Client: The target is excreted virulence factor EspC from Microbacteriaceae: MTDVLADRCEQLRQTVLELTQAVIESLGAPAKLSRVVPMISQIRSVVYLGADGIDDPAYIAWVRGAAANLDRMEEAALAGDAKATHAAFADQQSGVALLGTACAGKPGW

The starting nanobody, numbered sequentially along its chain, is: EVKLVESGGGLVQPGGSLRLSCAASGSLTRAFAMGWYRQTPGKQRDLVADIFRDGTAKYGDSVKGRFTISRDNTKNTVYLQMNSLKPEDTAVYYCYGMTIVGREYWGQGTQVTVSS

Backbone model:
């Protein structure tokens, strides 16, 4: 049985977990922002796969808005701005919260 | 459905010990963090202890050295061992969990009372 959404959720799981850790830790230790940029690159590669074969509305919305959200987060991280990085990360309309909705119930999510 | 269920609270003498348990379900099986906050009437919830995915624990200053947080991954349960309890530890203790995307869930709370 092929479940394209489950495959995307598995591809994203570890990187999203590590991104969450780096962003939260950066609020007290801005040096942790250096880990955010490579993780954004990994997530972009999944965004580029698109939503073909996926009909979950949250995942589709994520794919539509993720590029702009990831650009904003990367710009803030490169500027050393942990609060702005966190704000982009926490955006409910384009950030990883959409993946939390889309992947709810999948292993590790 | 994600649920957090606390147990183990109660009344204990100063100097005594209690062990709190919190069982979690759903998206919290590989949570970014799980832990405990406490609240006295009229005050905000204060961090007691967090345990992160990598096993790292953080403690509030007032409980450091007296409380130990641990996690049993096979039971999806987090434990708080509270030793050398003081009247100032009297509070409602809330289990807390954060998903891999930073979403927070809270339990209903369990009362801990430290009194002679």
């Amino acid at each position: 049985m092929t479940d394209v959404l489950a495959d995307r959720c598995e591809q994203l799981r570890q990187t999203v977990l590590e991104l969450t850790q780096a962003v939260i830790e950066s609020l007290g230790a801005p040096a942790k922002l250096s880990r955010v940029v490579p993780m954004i690159s990994q997530i972009r590669s999944v965004v580029y796969l698109g939503a073909d074969g996926i009909d979950d509305p949250a995942y589709i919305a994520w794919v539509r808005g993720a590029a702009a959200n990831l650009d904003r987060m990367e710009e803030a991280a490169l500027a050393g701005d942990a609060k702005a990085t966190h704000a982009a990360f926490a955006d409910q309309q384009s950030g990883v919260a959409l993946l939390g909705t889309a992947c709810a119930g999948k292993p590790g999510w | 459905e994600v649920k957090l269920v606390e147990s183990g609270g109660g009344l204990v003498q100063p100097g005594g010990s209690l062990r709190l348990s919190c069982a979690a379900s759903g998206s919290l099986t590989r949570a970014f963090a799980m832990g405990w906050y406490r609240q006295t009437p009229g005050k905000q919830r204060d961090l007691v202890a967090d345990i992160f995915r990598d096993g790292t624990a953080k403690y509030g200053d007032s409980v450091k050295g007296r409380f130990t947080i641990s996690r049993d991954n096979t039971k999806n349960t987090v434990y708080l061992q509270m030793n050398s309890l003081k009247p100032e530890d009297t509070a409602v203790y809330y289990c807390y969990g954060m998903t891999i995307v930073g979403r927070e869930y809270w339990g209903q709370g369990t009362q801990v009372t430290v009194s002679s």

Consultant: All the structures and outcomes here come from computational prediction, and none has been tested experimentally.

Client: What does Ile100→Asp + Val101→Met do in the binder's CDR3?

Consultant: The pair is predicted to weaken binding. Ile100 lies against the target's Arg13, Val16, Leu17 and Trp109, with a backbone hydrogen bond to Thr20, while Val101 meets the target's Val96, Gly100 and Trp109. The mutant has no reliable placement. Burying a charge in this mostly nonpolar patch is probably costly, though methionine could also be responsible.

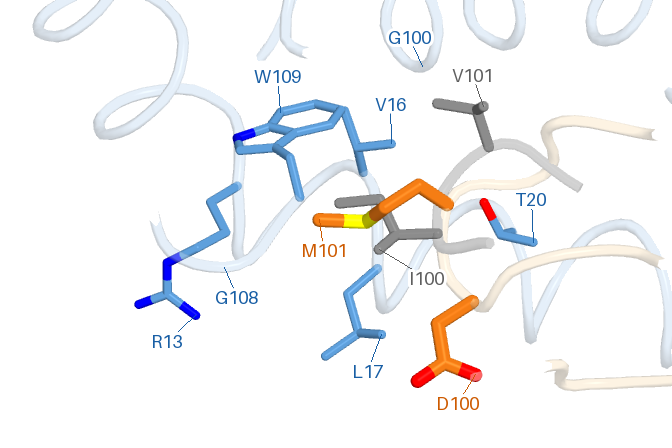
Ile100→Asp + Val101→Met, with old side chains gray, new ones orange and target residues blue, including Val16, Leu17 and Trp109. These views use one predicted model apiece and draw its polar contacts as dashes; only those that persist from model to model count as bonds in the text.

Client: And Val101→Ala alone?

Consultant: Affinity is expected to fall, and the binder's position again becomes uncertain. Alanine lacks valine's two methyl branches, so it probably leaves a gap beside the target's Val96, Gly100 and Trp109.

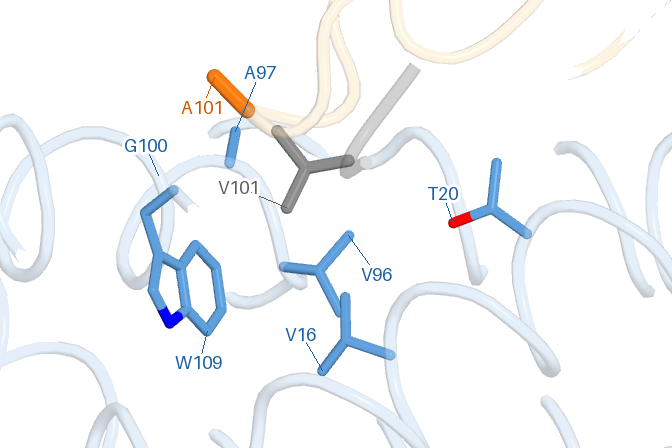
Val101→Ala beside the target's Val96, Gly100 and Trp109.

Client: What about Asp54→Gly + Ile100→Val?

Consultant: Together they are predicted to weaken binding. Asp54, in CDR2, only grazes the target's Gln21, whereas Ile100 is central to the interface. No dependable arrangement emerges for the mutant. Valine may underfill the space by the target's Leu17 and Trp109, or glycine may loosen CDR2; this trial cannot separate the two.

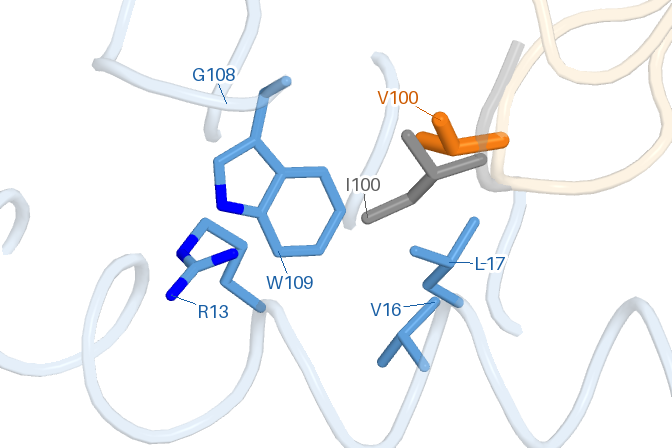
Ile100→Val near the target's Val16, Leu17 and Trp109.

Client: How does Lys58→Arg fare in CDR2?

Consultant: It is expected to enhance affinity, and it becomes the parent, the design that further mutations build on. Lysine has no persistent target contact, and arginine just brushes the target's Ile24, but the whole binder shifts. Its Phe52 now rests against the target's Gln21 and Glu25, and its Arg30 moves away from the target's like-charged Arg13. In exchange, binder Ser27 loses its hydrogen bond to the Trp109 backbone, and binder Phe32 leaves Ile24. The benefit probably comes from this reseating more than from arginine's own contact.

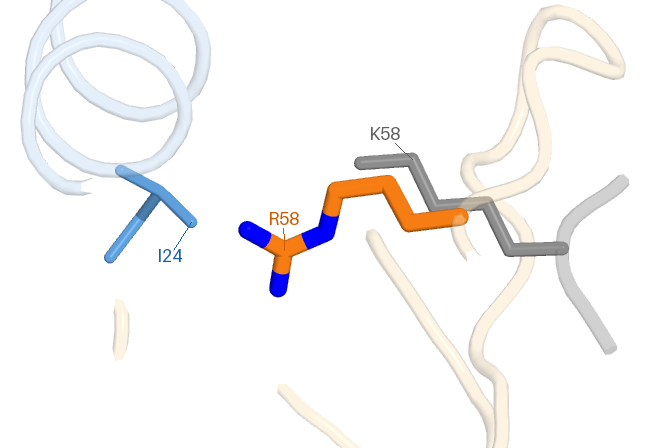
Lys58→Arg with the target's Ile24.

Client: What happens with Ala33→Leu in CDR1?

Consultant: Binding is predicted to strengthen, so Leu33 joins Arg58 in the parent. Alanine makes no lasting contact, while leucine just reaches the target's Ile24. A little more nonpolar surface against that helix residue may help, although so light a touch is only a partial explanation.

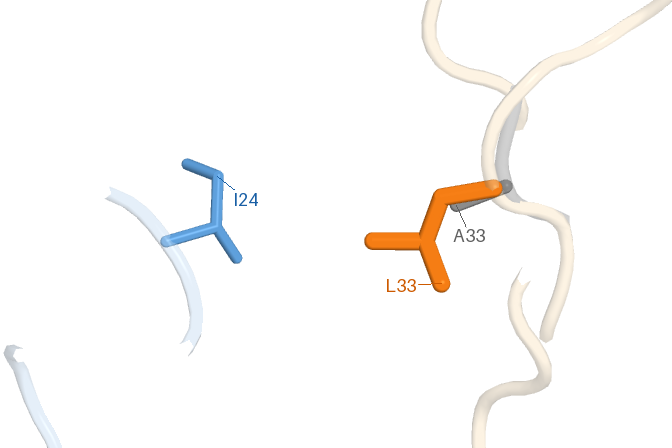
Ala33→Leu with the target's Ile24.

Client: And Asp54→Gln?

Consultant: That is expected to reduce affinity. Aspartate sits lightly against the target's Gln21, and glutamine, despite its extra length, keeps no steady contact. The short, charged side chain may be a better partner for the Gln21 amide.

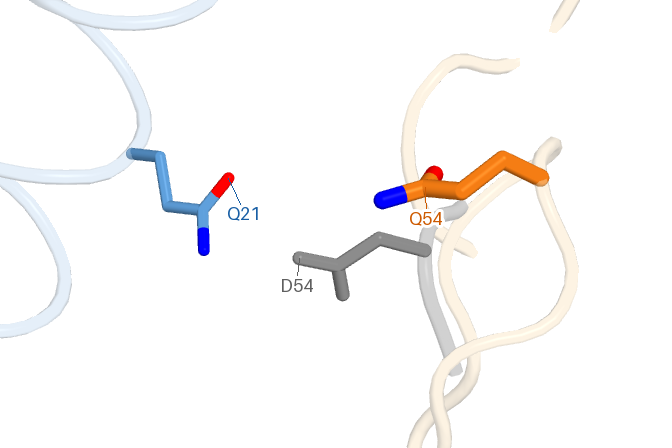
Asp54→Gln with the target's Gln21.

Client: What does Phe52→Met do in the same loop?

Consultant: It is predicted to weaken binding sharply. The parent's ring lies across the target's Gln21 and Glu25, and with methionine the binder cannot be placed reliably. A broad, rigid face probably covers the carbon portions of those polar side chains better than a flexible chain can.

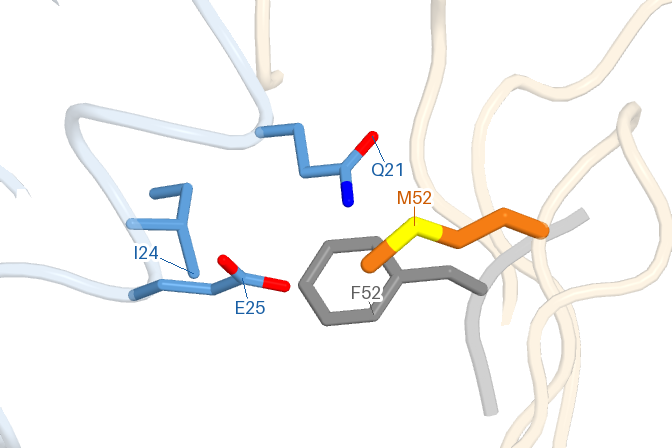
Phe52→Met beside the target's Gln21, Ile24 and Glu25.

Client: How about Gly102→Leu in CDR3?

Consultant: Lower affinity is expected. Glycine only skims the target's Thr20 and Phe89, whereas leucine presses against both and also reaches Ile24 and His86. Meanwhile, the binder's Val101 slides from the target's Val96 to Ala97. Disturbing that neighbor, or losing glycine's backbone freedom, may cost more than the added contacts return.

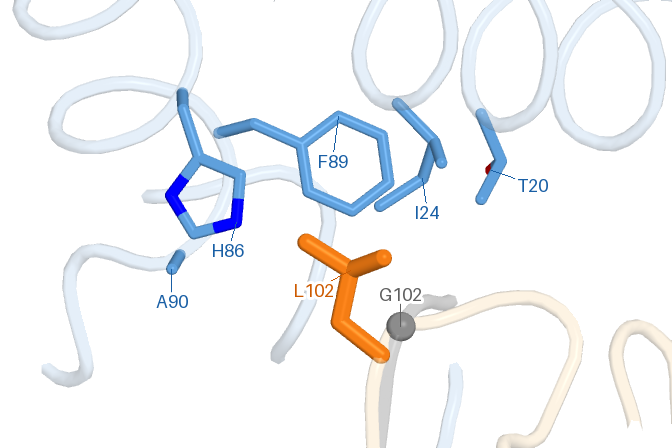
Gly102→Leu among the target's Thr20, Ile24, His86 and Phe89.

Client: What is the effect of Phe52→His?

Consultant: The prediction is much weaker binding. Histidine keeps the contact with the target's Gln21 but loses Glu25, and the binder's Phe32 comes away from the target's Thr20. A smaller, more polar ring seems unable to hold the binder against the helix as phenylalanine does.

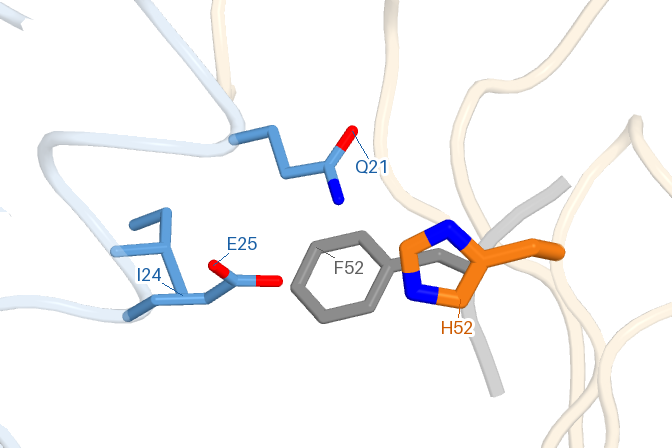
Phe52→His beside the target's Gln21, Ile24 and Glu25.

Client: And Val101→Leu?

Consultant: It is expected to reduce affinity greatly. Valine's fit against the target's Val96, Gly100 and Trp109 gives way to an uncertain complex. Since alanine also does worse, the site appears selective for size and shape, favoring a compact side chain that branches close to the backbone.

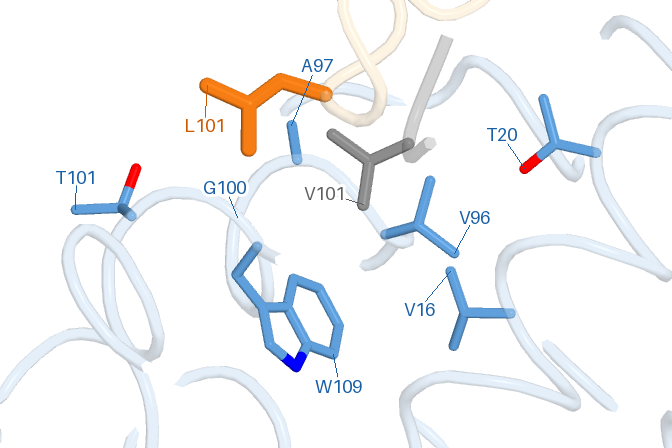
Val101→Leu beside the target's Val96, Gly100 and Trp109.

Client: What about Leu33→Phe?

Consultant: Binding is predicted to weaken substantially. Leucine makes glancing contact with the target's Ile24, but phenylalanine leaves no well-defined docking. The rigid ring may fit poorly among the parent's surrounding side chains, though no contacts are available to confirm that.

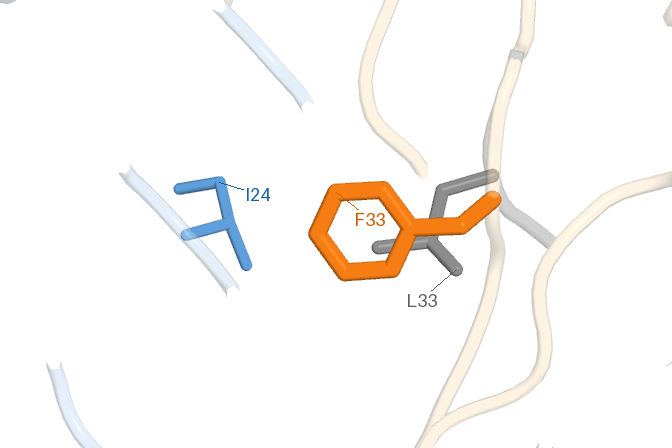
Leu33→Phe with the target's Ile24.

Client: How does Phe52→Tyr + Asp54→Leu turn out?

Consultant: A large drop in affinity is expected. In the parent, Phe52 covers the target's Gln21 and Glu25, with Asp54 at the edge of Gln21; the mutant finds no convincing position. The added hydroxyl may be hard to accommodate, or leucine may remove a useful polar partner, and neither is tested alone.

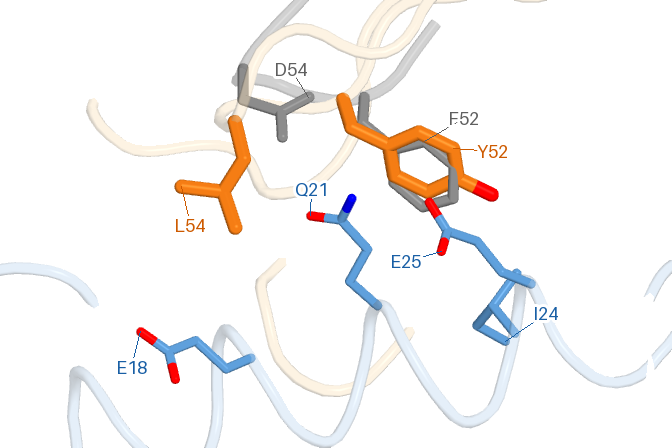
Phe52→Tyr + Asp54→Leu near the target's Gln21, Ile24 and Glu25.

Client: And Phe32→Tyr in CDR1?

Consultant: This is predicted to weaken binding severely. Phe32 nestles against the target's Leu17, Thr20 and Gln21, and tyrosine leaves the binder's placement unresolved. The only difference is a hydroxyl, which suggests that the ring's tip has either no spare room or no hydrogen-bonding partner.

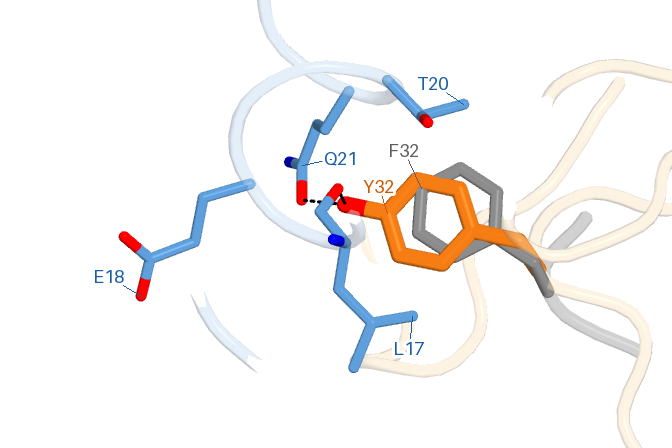
Phe32→Tyr beside the target's Leu17, Thr20 and Gln21.

Client: What comes of Phe32→Leu + Leu33→Tyr?

Consultant: The combination is expected to reduce affinity. Leu32 keeps the contacts with the target's Leu17, Thr20 and Gln21, and Tyr33 settles against Ile24. The binder's Arg53 gains contact with Leu17, but its Ile100 loses the target's Val16, which may contribute to the decline. A ring can evidently fit at binder position 33 in this setting, so bulk alone may not explain the Leu33→Phe result.

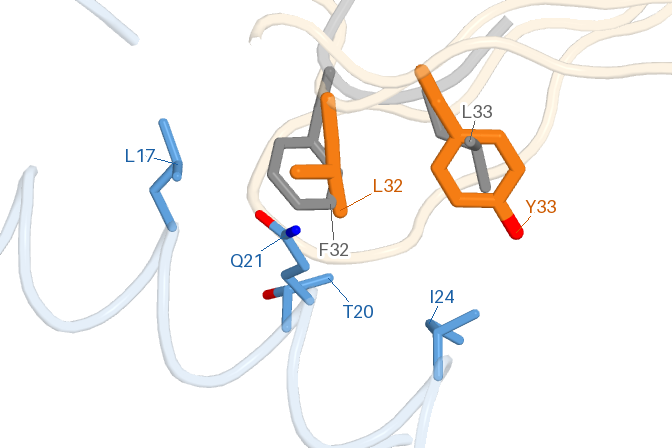
Phe32→Leu + Leu33→Tyr beside the target's Leu17, Thr20, Gln21 and Ile24.

Client: What about Phe32→Asn + Gly102→Leu?

Consultant: Predicted binding is essentially unchanged, and the parent stays. Asn32 gives up the target's Thr20 and Gln21 but still contacts Leu17 and forms a hydrogen bond to its backbone. Leu102 again meets the target's Thr20, Ile24, His86 and Phe89, with binder Val101 moving from Val96 to Ala97. Because Gly102→Leu alone does worse, asparagine appears to compensate here, perhaps through that hydrogen bond. Its effect without Leu102 is unknown.

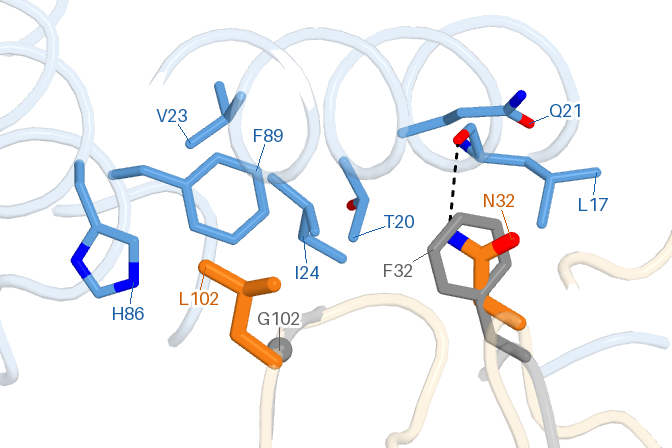
Phe32→Asn + Gly102→Leu among the target's Leu17, Thr20, Ile24, His86 and Phe89.

Client: And Leu28→Thr + Ile100→Phe?

Consultant: This pair is expected to enhance affinity, and both mutations enter the parent. Binder position 28, in CDR1, has no stable target contact before or after. Phe100 keeps isoleucine's contacts with the target's Val16, Leu17 and Trp109 and the backbone hydrogen bond to Thr20, while binder Leu33 now sits firmly against Ile24. The larger ring plausibly fills the nonpolar patch better, but threonine could act indirectly through CDR1, so the credit belongs to the pair.

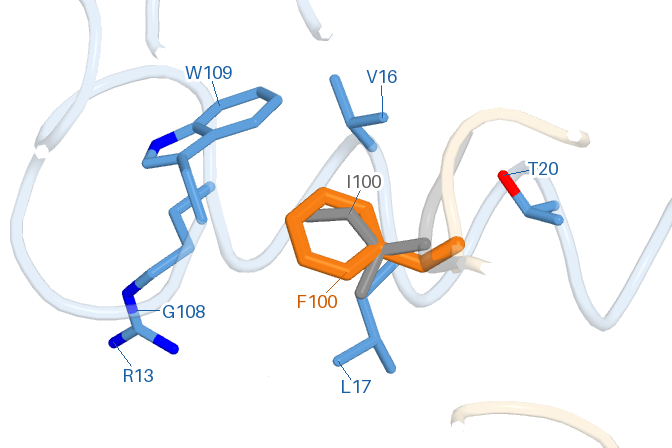
Ile100→Phe beside the target's Val16, Leu17, Thr20 and Trp109.

Client: What does Phe32→Trp + Thr56→Ile do?

Consultant: It is predicted to weaken binding markedly. Tryptophan contacts the same target residues as phenylalanine, Leu17, Thr20 and Gln21, and binder position 56 in CDR2 stays on the fringe of Gln21 and Glu25. However, binder Leu33 loses its close fit against the target's Ile24. The bulkier ring may push CDR1 outward, although Ile56 cannot be ruled out.

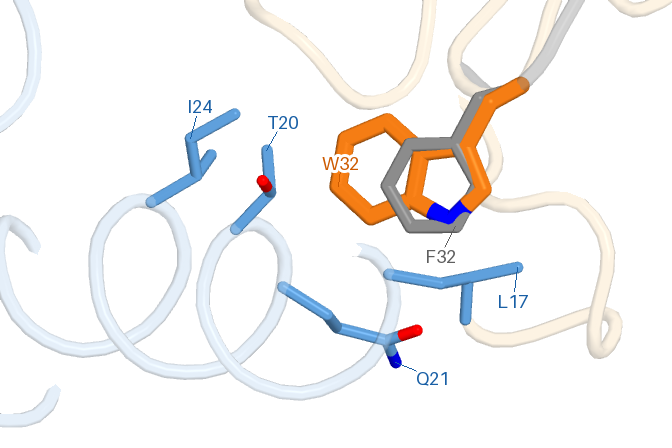
Phe32→Trp beside the target's Leu17, Thr20, Gln21 and Ile24.

Client: Which design is best overall?

Consultant: The one carrying Leu28→Thr + Ala33→Leu + Lys58→Arg + Ile100→Phe. It is predicted to bind far more strongly than the starting nanobody, with moderate confidence in the modelled interface. Its sequence is: EVKLVESGGGLVQPGGSLRLSCAASGSTTRAFLMGWYRQTPGKQRDLVADIFRDGTARYGDSVKGRFTISRDNTKNTVYLQMNSLKPEDTAVYYCYGMTFVGREYWGQGTQVTVSS

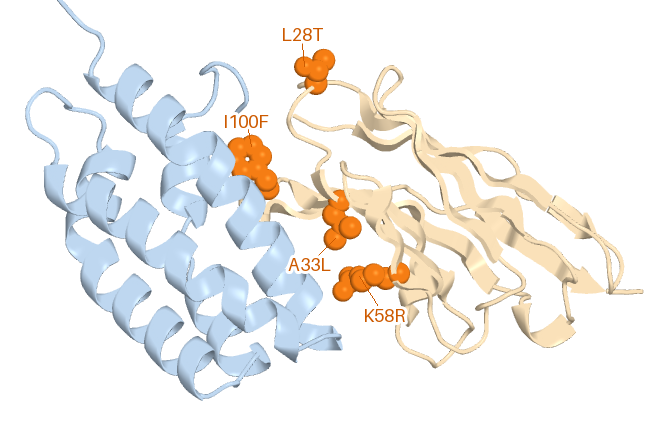
The whole final complex, with the target pale blue, the binder pale orange and side chains that differ from the start as orange spheres.

Client: What does this target want from a binder?

Consultant: The predictions favor close, mostly nonpolar coverage of the target helix from Val16 to Glu25 and the neighboring surface around Trp109. In CDR3, that means a large hydrophobic residue at binder position 100, against the target's Val16, Leu17 and Trp109, with its backbone hydrogen-bonded to Thr20. Beside it, a compact valine at 101 suits the target's Val96, Gly100 and Trp109, and glycine is preferred to leucine at 102.

Along the helix, they favor binder Phe32 over Leu17, Thr20 and Gln21, and binder Phe52 over Gln21, Ile24 and Glu25. The binder's Leu33 and Met98 also cover Ile24. At the edges, binder Asp54 forms a hydrogen bond to Gln21 in the final design, Thr29 rests against the target's Gly108, and Arg58 seems to help set the orientation.

The predictions discourage shrinking or lengthening binder Val101, replacing Phe52 or Asp54, and putting tyrosine at 32 or phenylalanine at 33. Tryptophan at 32 and aspartate or valine at 100 are also suspect, though each appears only with a second mutation. Extra contacts are not enough in themselves, particularly when they displace a neighbor that already fits.